Nanobody design against a Haemophilus parahaemolyticus XRE family regulator

A tyrosine, with its broad ring and polar tip, stands on a helix at the binding site studied here, on an XRE family transcriptional regulator from Haemophilus parahaemolyticus. The binder is a nanobody. All structures and binding effects below are computed, and none is measured.

Target sequence: MDNLKPNAKEFYNPSPEYISGLIAIIQNKTGFSLAKIDYMLGLSRGTLRNYMRDPQTDERYRPHPYTVQFTLEELIKNLQAEKSE

Starting nanobody: EVQLVESGGGLVQPGGSLRLSCAASGRTDSIYANGWFRQAPGKGRELVASIITDDGDTYYPDSVEGRFTISRDNAKRMVYLQMNSLRAEDTAVYYCAAFAETRDGRLPLYWGQGTQVTVSS

A model of the two together, with the target as the first chain:
């Protein structure tokens, strides 16, 4: 456990579609609002929304950092483990 | 390692209905959620439906809630999108997606090739 491998070089996926999908899965499993997930991750309100905006048409788009991706992926794993119990 | 092939796109009048199908093959036991995305001209892909494999819980954004329904048939390895009350703004290429987990803990997102849906009078 102490040797968990976040590894941006190997695992980072900068796609807004990917991060949008992860967030949707979390909202589906928890019922949480986007603002609640921002708060849980220690992010300013509206941060996750900017990662999901259309990069072709919305100047407010910002690519998500790997740290956010990793945290959402770990949250999904934790939610799956709790459901299995 | 998951392959996805969409079908069922076409031309339909406003107010009409269409059912999209997605056939999954390969390591389909690794899939923990399925989704449908769409991409209109000049825009990026947006999620329009998702379903969790374990419990069948679904999600829809407000723009399609009440009009679109995602479903799965595990035995046939199929995912469907039923689209009712179609509008011109629903015109897009629709992509089937699979959220999977590999044995080493990666969470890849697999895509189909897309199927065109055109809503016009």
């Amino acid at each position: 456990m102490d040797n968990l491998k976040p590894n941006a070089k190997e695992f980072y996926n900068p796609s807004p579609e990917y991060i949008s999908g992860l967030i949707a899965i979390i909202q589906n499993k928890t019922g949480f609002s986007l603002a609640k997930i921002d708060y849980m991750l220690g992010l300013s309100r509206g941060t996750l929304r900017n990662y999901m905006r259309d990069p072709q048409t919305d100047e407010r788009y910002r690519p998500h950092p790997y740290t956010v991706q990793f945290t959402l992926e770990e949250l999904i794993k934790n939610l799956q483990a709790e459901k299995s119990e | 390692e998951v392959q996805l092939v969409e079908s069922g796109g076409g031309l339909v009048q406003p107010g009409g209905s269409l059912r999209l199908s997605c056939a999954a093959s390969g390591r389909t036991d690794s899939i923990y959620a399925n989704g449908w995305f769409r991409q209109a001209p000049g825009k990026g892909r947006e999620l329009v439906a998702s379903i969790i494999t374990d419990d069948g819980d679904t999600y829809y954004p407000d723009s399609v809630e009440g009009r679109f329904t995602i479903s799965r048939d595990n035995a046939k390895r199929m995912v469907y999108l039923q689209m009712n009350s179609l509008r011109a703004e629903d015109t897009a290429v629709y992509y089937c997606a699979a959220f999977a987990e590999t044995r080493d803990g990666r969470l890849p997102l697999y895509w189909g090739q897309g199927t065109q849906v055109t809503v016009s009078s």

Numbering runs sequentially along each chain and follows no antibody scheme. The tyrosine is target Y18, and the starting nanobody reaches it with CDR3. CDR1 and CDR2 lie against target I25, while the framework meets target E17. Each step alters the current lead, the best design so far, and is compared with it.

Step 1. Q: What does F to L at position 99, in CDR3, do? A: Computed binding goes down sharply. Binder F99 rests on target G21 and I25, and a glycine leaves room for a flat ring to lie close to the helix. With leucine, the complex cannot be modelled reliably. The smaller side chain may fill this space poorly in the starting design.

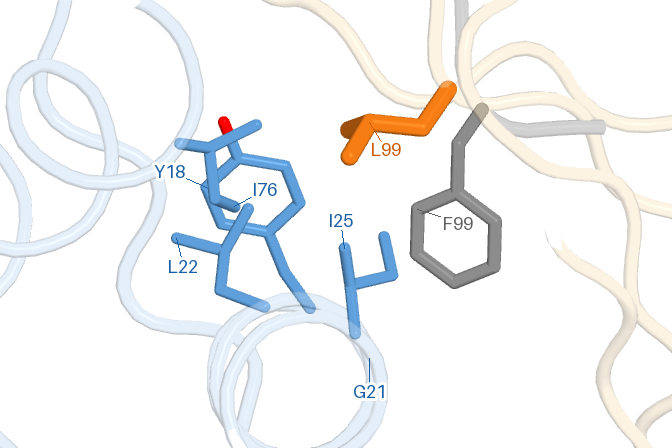
F to L at position 99 near target Y18, G21 and I25, with the old side chain gray, the new one orange and target residues blue. Each close-up shows one of several predicted models, with close polar atoms joined by dashes; some don't hold up in repeat predictions, and the text doesn't count them.

Step 2. Q: What if F to L at position 99 comes with D to S at position 29, in CDR1? A: The pair is predicted to diminish binding greatly. Binder D29 has no stable contact with the target, and the variant's placement is uncertain. Leucine alone causes a large drop too, so serine offers no evident rescue.

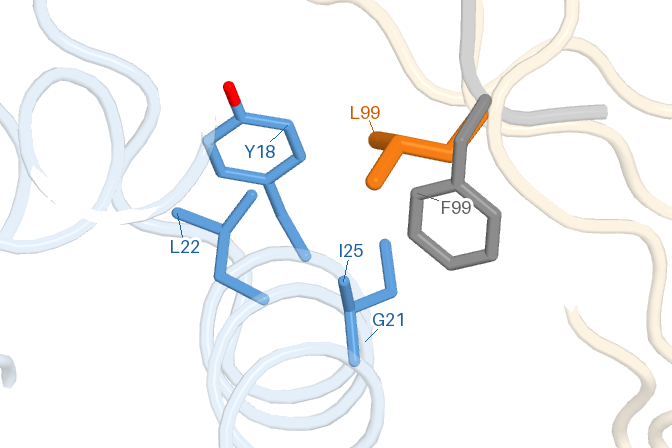
F to L at position 99, with target Y18, G21, L22 and I25.

Step 3. Q: How does F to G at position 99 fare? A: Predicted binding is reduced. Glycine removes the side chain covering target G21 and I25, and no dependable binding mode emerges. The contacts do not explain why this costs less than leucine.

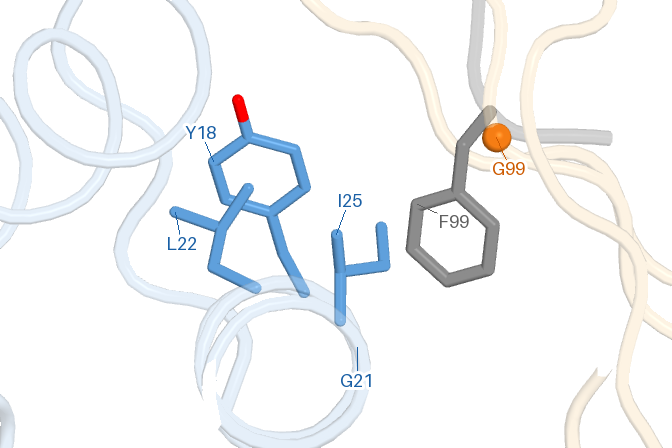
F to G at position 99 beside target G21 and I25.

Step 4. Q: What follows from E to A at position 101 and R to E at position 106, both in CDR3? A: The variant is far inferior by the score. Binder E101 only grazes target K77 and Q80, while binder R106 lies against target F11. The new complex is poorly defined. Charge reversal could matter, but neither substitution is tested alone.

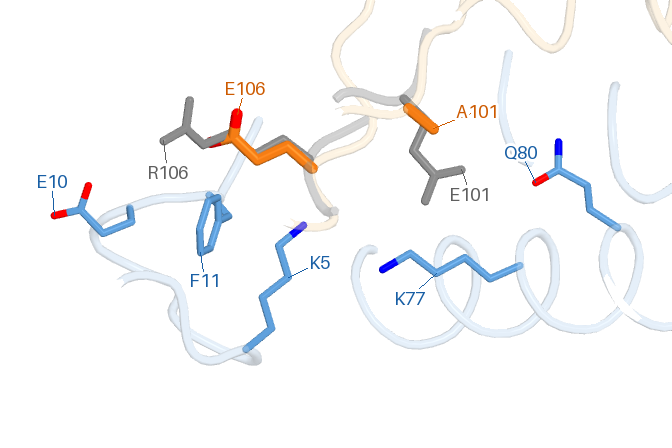
E to A at position 101 and R to E at position 106, with target F11, K77 and Q80.

Step 5. Q: What is the effect of I to Y at position 52, in CDR2? A: Predicted binding is essentially unchanged. Both side chains pack against target I25, N28 and K29, suggesting room for a ring. Elsewhere, binder F37 shifts from target E17 to G21, binder L47 reaches target A24, and a backbone hydrogen bond links binder D104 with target K5. The bond from binder G44 to target D54 disappears, and the lead is not replaced.

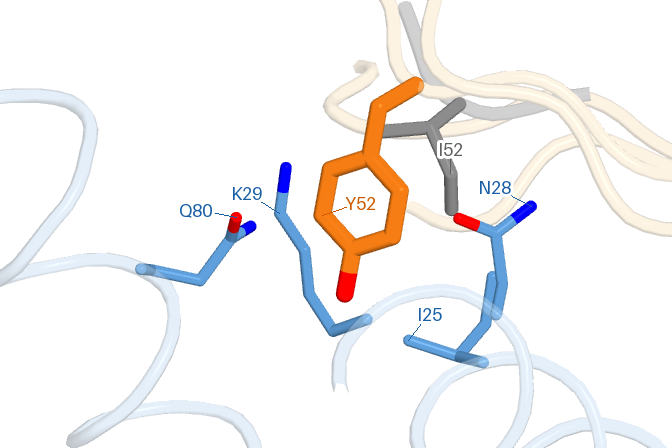
I to Y at position 52 near target I25, N28 and K29.

Step 6. Q: How about T to S at position 58, in CDR2? A: Computed binding stays about level. Either residue merely brushes target N28, so the lost methyl group probably contributes little. Threonine stays.

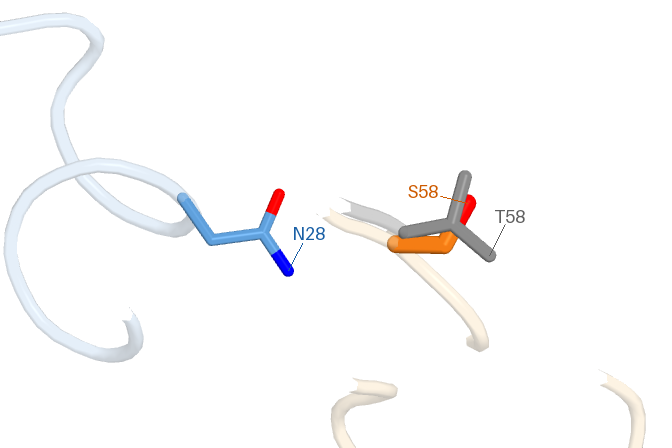
T to S at position 58 beside target N28.

Step 7. Q: What happens with N to M at position 34, in CDR1? A: It is predicted to impair binding. Binder N34 makes no lasting target contact, yet the methionine variant has no clear placement. The contacts offer no explanation, though an effect on loop shape is possible.

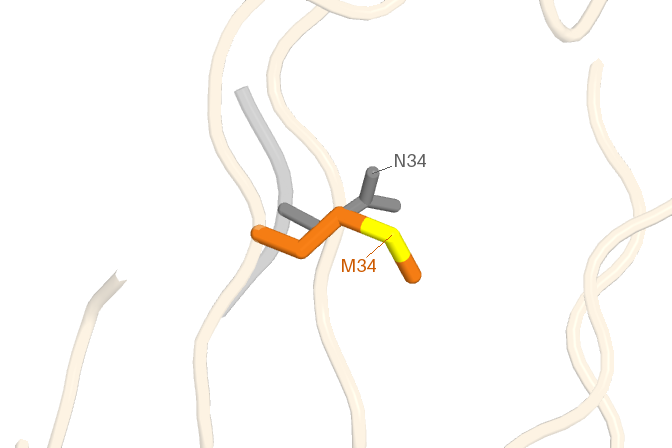
N to M at position 34, with no target residue close enough to draw.

Step 8. Q: What does L to I at position 107, in CDR3, bring? A: Predicted binding is greatly reduced. Binder L107 packs against target E73 and forms a backbone hydrogen bond to target Y18. Isoleucine leaves the docking uncertain. It branches nearer the backbone, which may disturb a fit that depends on leucine's shape.

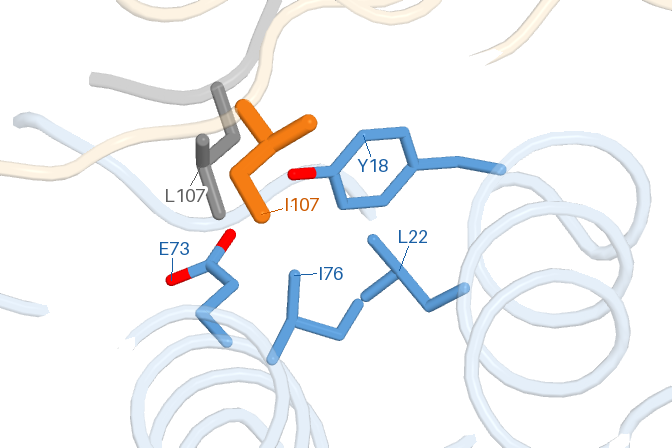
L to I at position 107, with target Y18, E73 and I76.

Step 9. Q: How does F to Y at position 99 compare? A: Computed binding goes down. Tyrosine adds a hydroxyl to the ring that covers target G21 and I25, and the predicted arrangement becomes unreliable. This nonpolar patch may offer the hydroxyl no partner.

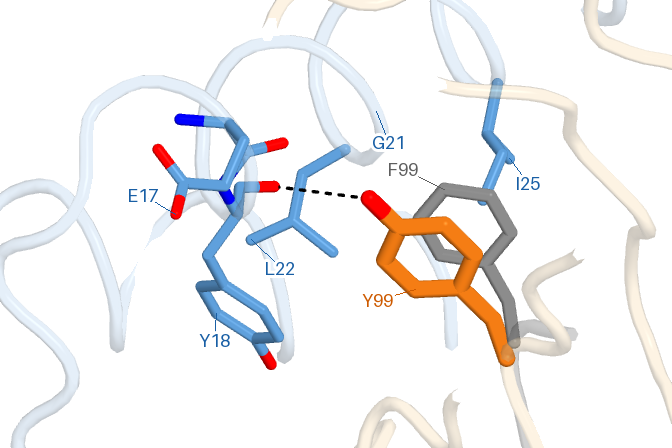
F to Y at position 99 near target Y18, G21 and I25.

Step 10. Q: What comes of A to E at position 33, in CDR1? A: It is predicted to impair binding severely. Binder A33 sits against target I25, and no convincing complex forms with glutamate. A long, charged side chain is probably hard to house against that hydrocarbon surface.

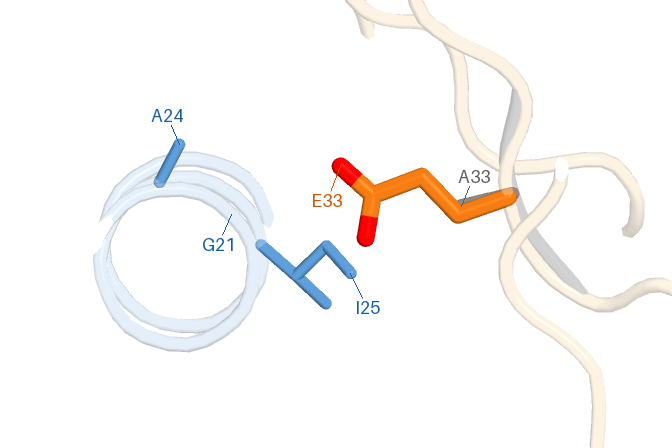
A to E at position 33, laid onto the earlier design's pose, with target G21, A24 and I25.

Step 11. Q: And L to H at position 107? A: The variant is inferior by the score. Its position on the target is unresolved, so leucine's contacts with target Y18 and E73 cannot be confirmed for histidine. A flat, polar ring may be a poor replacement for leucine's shape.

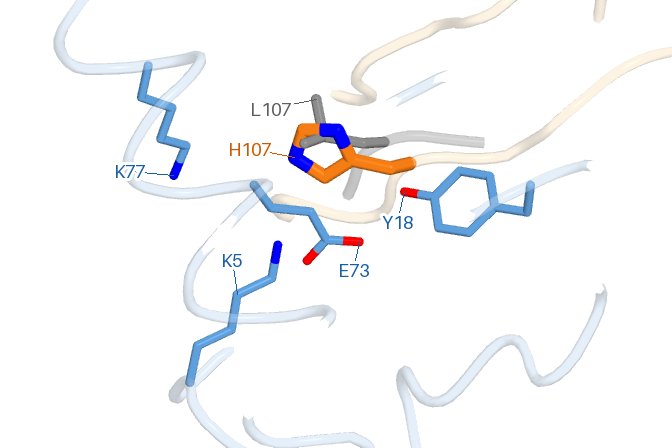
L to H at position 107 near target Y18 and E73.

Step 12. Q: What does A to V at position 33 do? A: Computed binding goes down steeply. Valine is nonpolar like alanine, yet it too leaves the binder without a trustworthy placement. Taken with glutamate, this suggests little room beyond a methyl group against target I25.

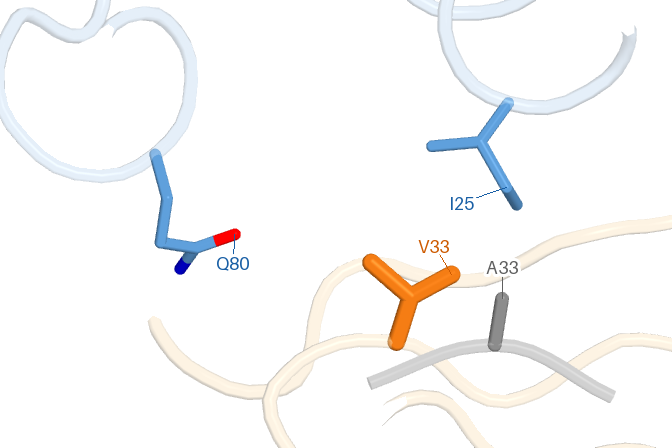
A to V at position 33, with target I25 and Q80.

Step 13. Q: What results from E to P at position 101 and P to R at position 108, both in CDR3? A: The pair is predicted to boost binding and becomes the current lead. Binder P101 packs on target L4, a nonpolar match, where glutamate only skimmed target K77 and Q80. At position 108, proline had no steady contact, whereas arginine hydrogen-bonds to target N7 and lies against target F11. Binder G105 trades its bond to target K77 for a backbone pairing with target K5. Binder Y32 moves from target I76 to L4, binder F99 gains target Y18, and binder R106 leaves target F11. CDR3 appears to settle onto the target's N-terminal loop, though this step cannot divide the credit.

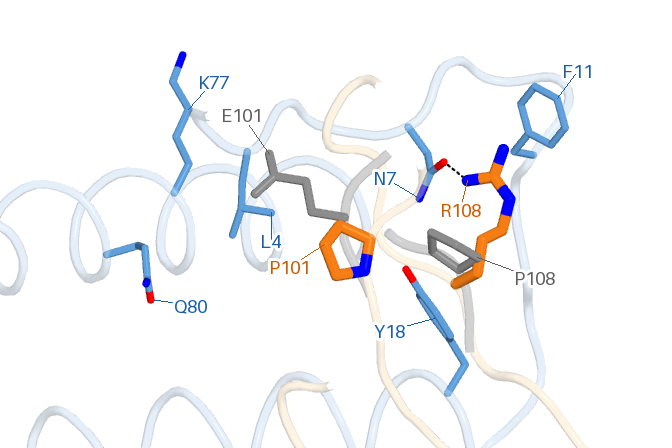
E to P at position 101 and P to R at position 108, with target L4, N7 and F11.

Step 14. Q: What about D to W at position 54, in CDR2, with L to F at position 107? A: Predicted binding is much reduced. Binder D54 forms salt bridges with target K29 and K83. Tryptophan gives these up for packing on target K29, Q80 and K83 and a backbone bond to K83. Binder F107 spreads across target L4, K5, P6, E73 and I76, keeping leucine's backbone bond to target N7 but losing the one to Y18. New polar contacts from binder D55 and D57 do not compensate. The lost salt bridges and Y18 bond may outweigh the added packing, but either substitution could be responsible.

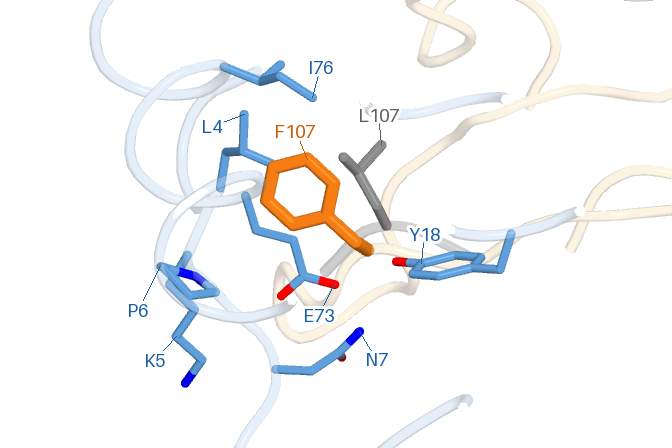
L to F at position 107 among target L4, K5, N7, Y18 and I76.

Step 15. Q: How does Y to L at position 32, in CDR1, fare? A: Computed binding goes up markedly, and this variant is now the current lead. Tyrosine packs on target L4 and I25, while leucine only just reaches target I25 and Q80. These contacts do not explain the gain. The smaller residue might relieve crowding beside CDR3.

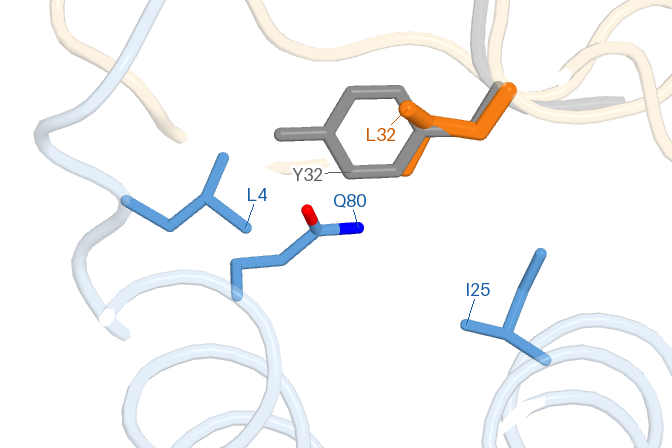
Y to L at position 32, with target L4, I25 and Q80.

Step 16. Q: What follows from P to F at position 101? A: It is predicted to diminish binding strongly. Binder P101 rests on target L4, and the phenylalanine variant has no well-defined docking. Proline's compact ring and restricted backbone may both help shape the loop.

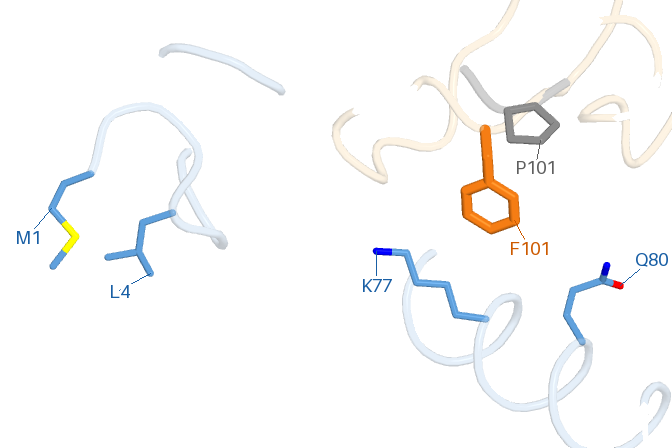
P to F at position 101 near target M1, L4 and Q80.

Step 17. Q: What is the effect of G to T at position 105, in CDR3? A: Predicted binding is about unchanged. Threonine keeps the backbone pairing with target K5, touches target D2 and hydrogen-bonds to the backbone of target N3. Meanwhile, binder D54 loses its salt bridge to target K29. The gains and loss may cancel, and glycine stays.

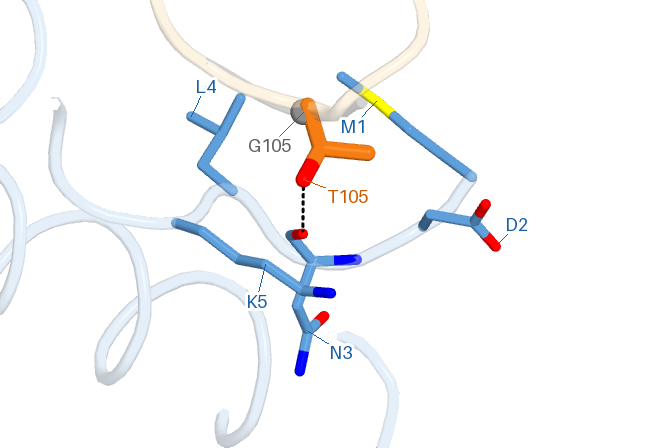
G to T at position 105 beside target D2, N3 and K5.

Step 18. Q: What happens with R to P at position 108? A: The variant is far inferior by the score. Restoring proline removes the side chain that bonds to target N7 and covers target F11, and the modelled complex becomes doubtful. This isolates arginine's value in the current lead, although proline's stiffness may also contribute.

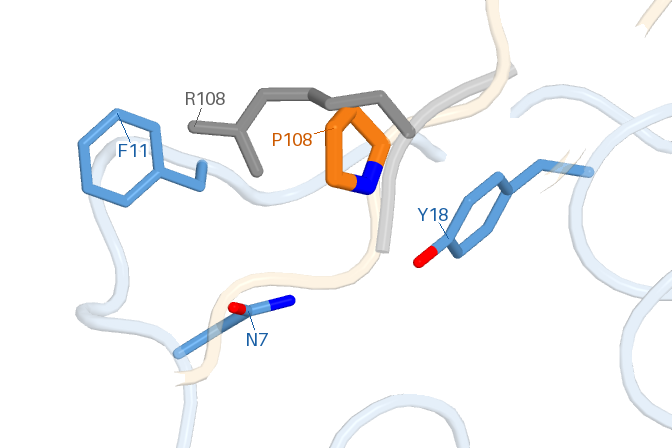
R to P at position 108, with target N7, F11 and Y18.

Step 19. Q: What does F to L at position 99 do in the current lead? A: Predicted binding is improved, and the substitution is kept. Leucine retains the ring's packing on target Y18, G21 and I25 and gives up target L22. The same substitution scores very poorly in step 1, but binder positions 32, 101 and 108 have since changed. They may have reshaped the space to suit a smaller residue, as the contacts alone do not explain the reversal.

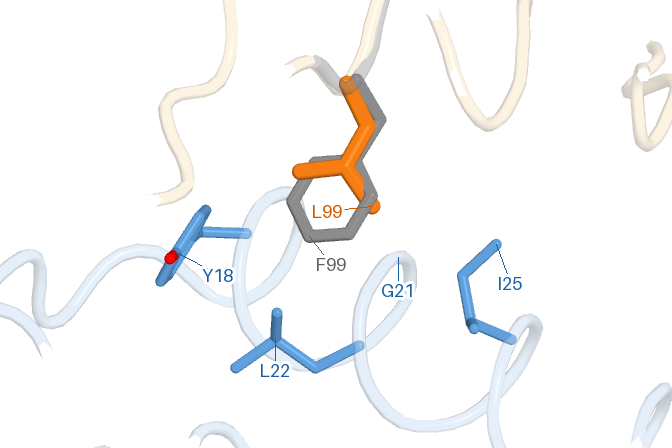
F to L at position 99 against target Y18, G21, L22 and I25.

The best design overall carries L32, L99, P101 and R108. It is far superior to the starting nanobody by the score, and its interface is predicted with confidence.

Final nanobody: EVQLVESGGGLVQPGGSLRLSCAASGRTDSILANGWFRQAPGKGRELVASIITDDGDTYYPDSVEGRFTISRDNAKRMVYLQMNSLRAEDTAVYYCAALAPTRDGRLRLYWGQGTQVTVSS

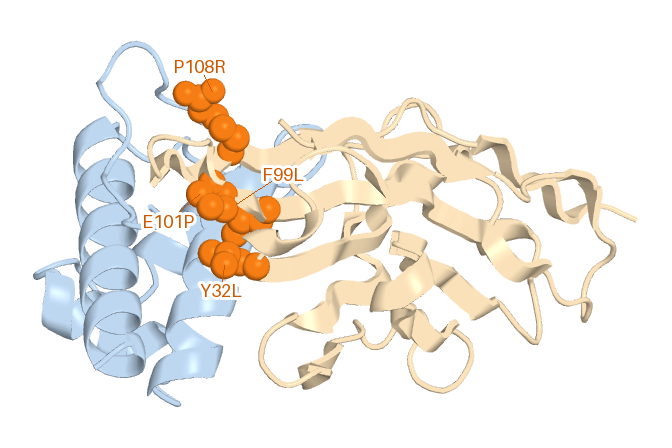
The final complex, with the target pale blue, the binder pale orange and side chains that differ from the start as orange spheres.

The predictions favor a binder that covers target Y18, G21 and I25 with a nonpolar side chain at position 99, where the choice of leucine or phenylalanine depends on the other loop residues. Along the target's N-terminal loop, they favor compact P101 against target L4, a backbone pairing from position 105 to target K5, and R108 reaching target N7 and F11. Binder L107 bonds through its backbone to target N7 and Y18 and packs on I76. In CDR1, small A33 and leucine at position 32 are preferred.

The best model also pairs acidic binder D54 with target K29 and K83 and sets framework F37, R45 and W111 against target E17, though no step isolates these contacts. Binder positions 52, 58 and 105 tolerate the replacements tried. The predictions argue against enlarging position 33, methionine at 34, glycine or tyrosine at 99 in the starting design, phenylalanine at 101, isoleucine or histidine at 107, and proline at 108 in the reshaped loop. Added contact alone is no guide to better predicted binding on this target.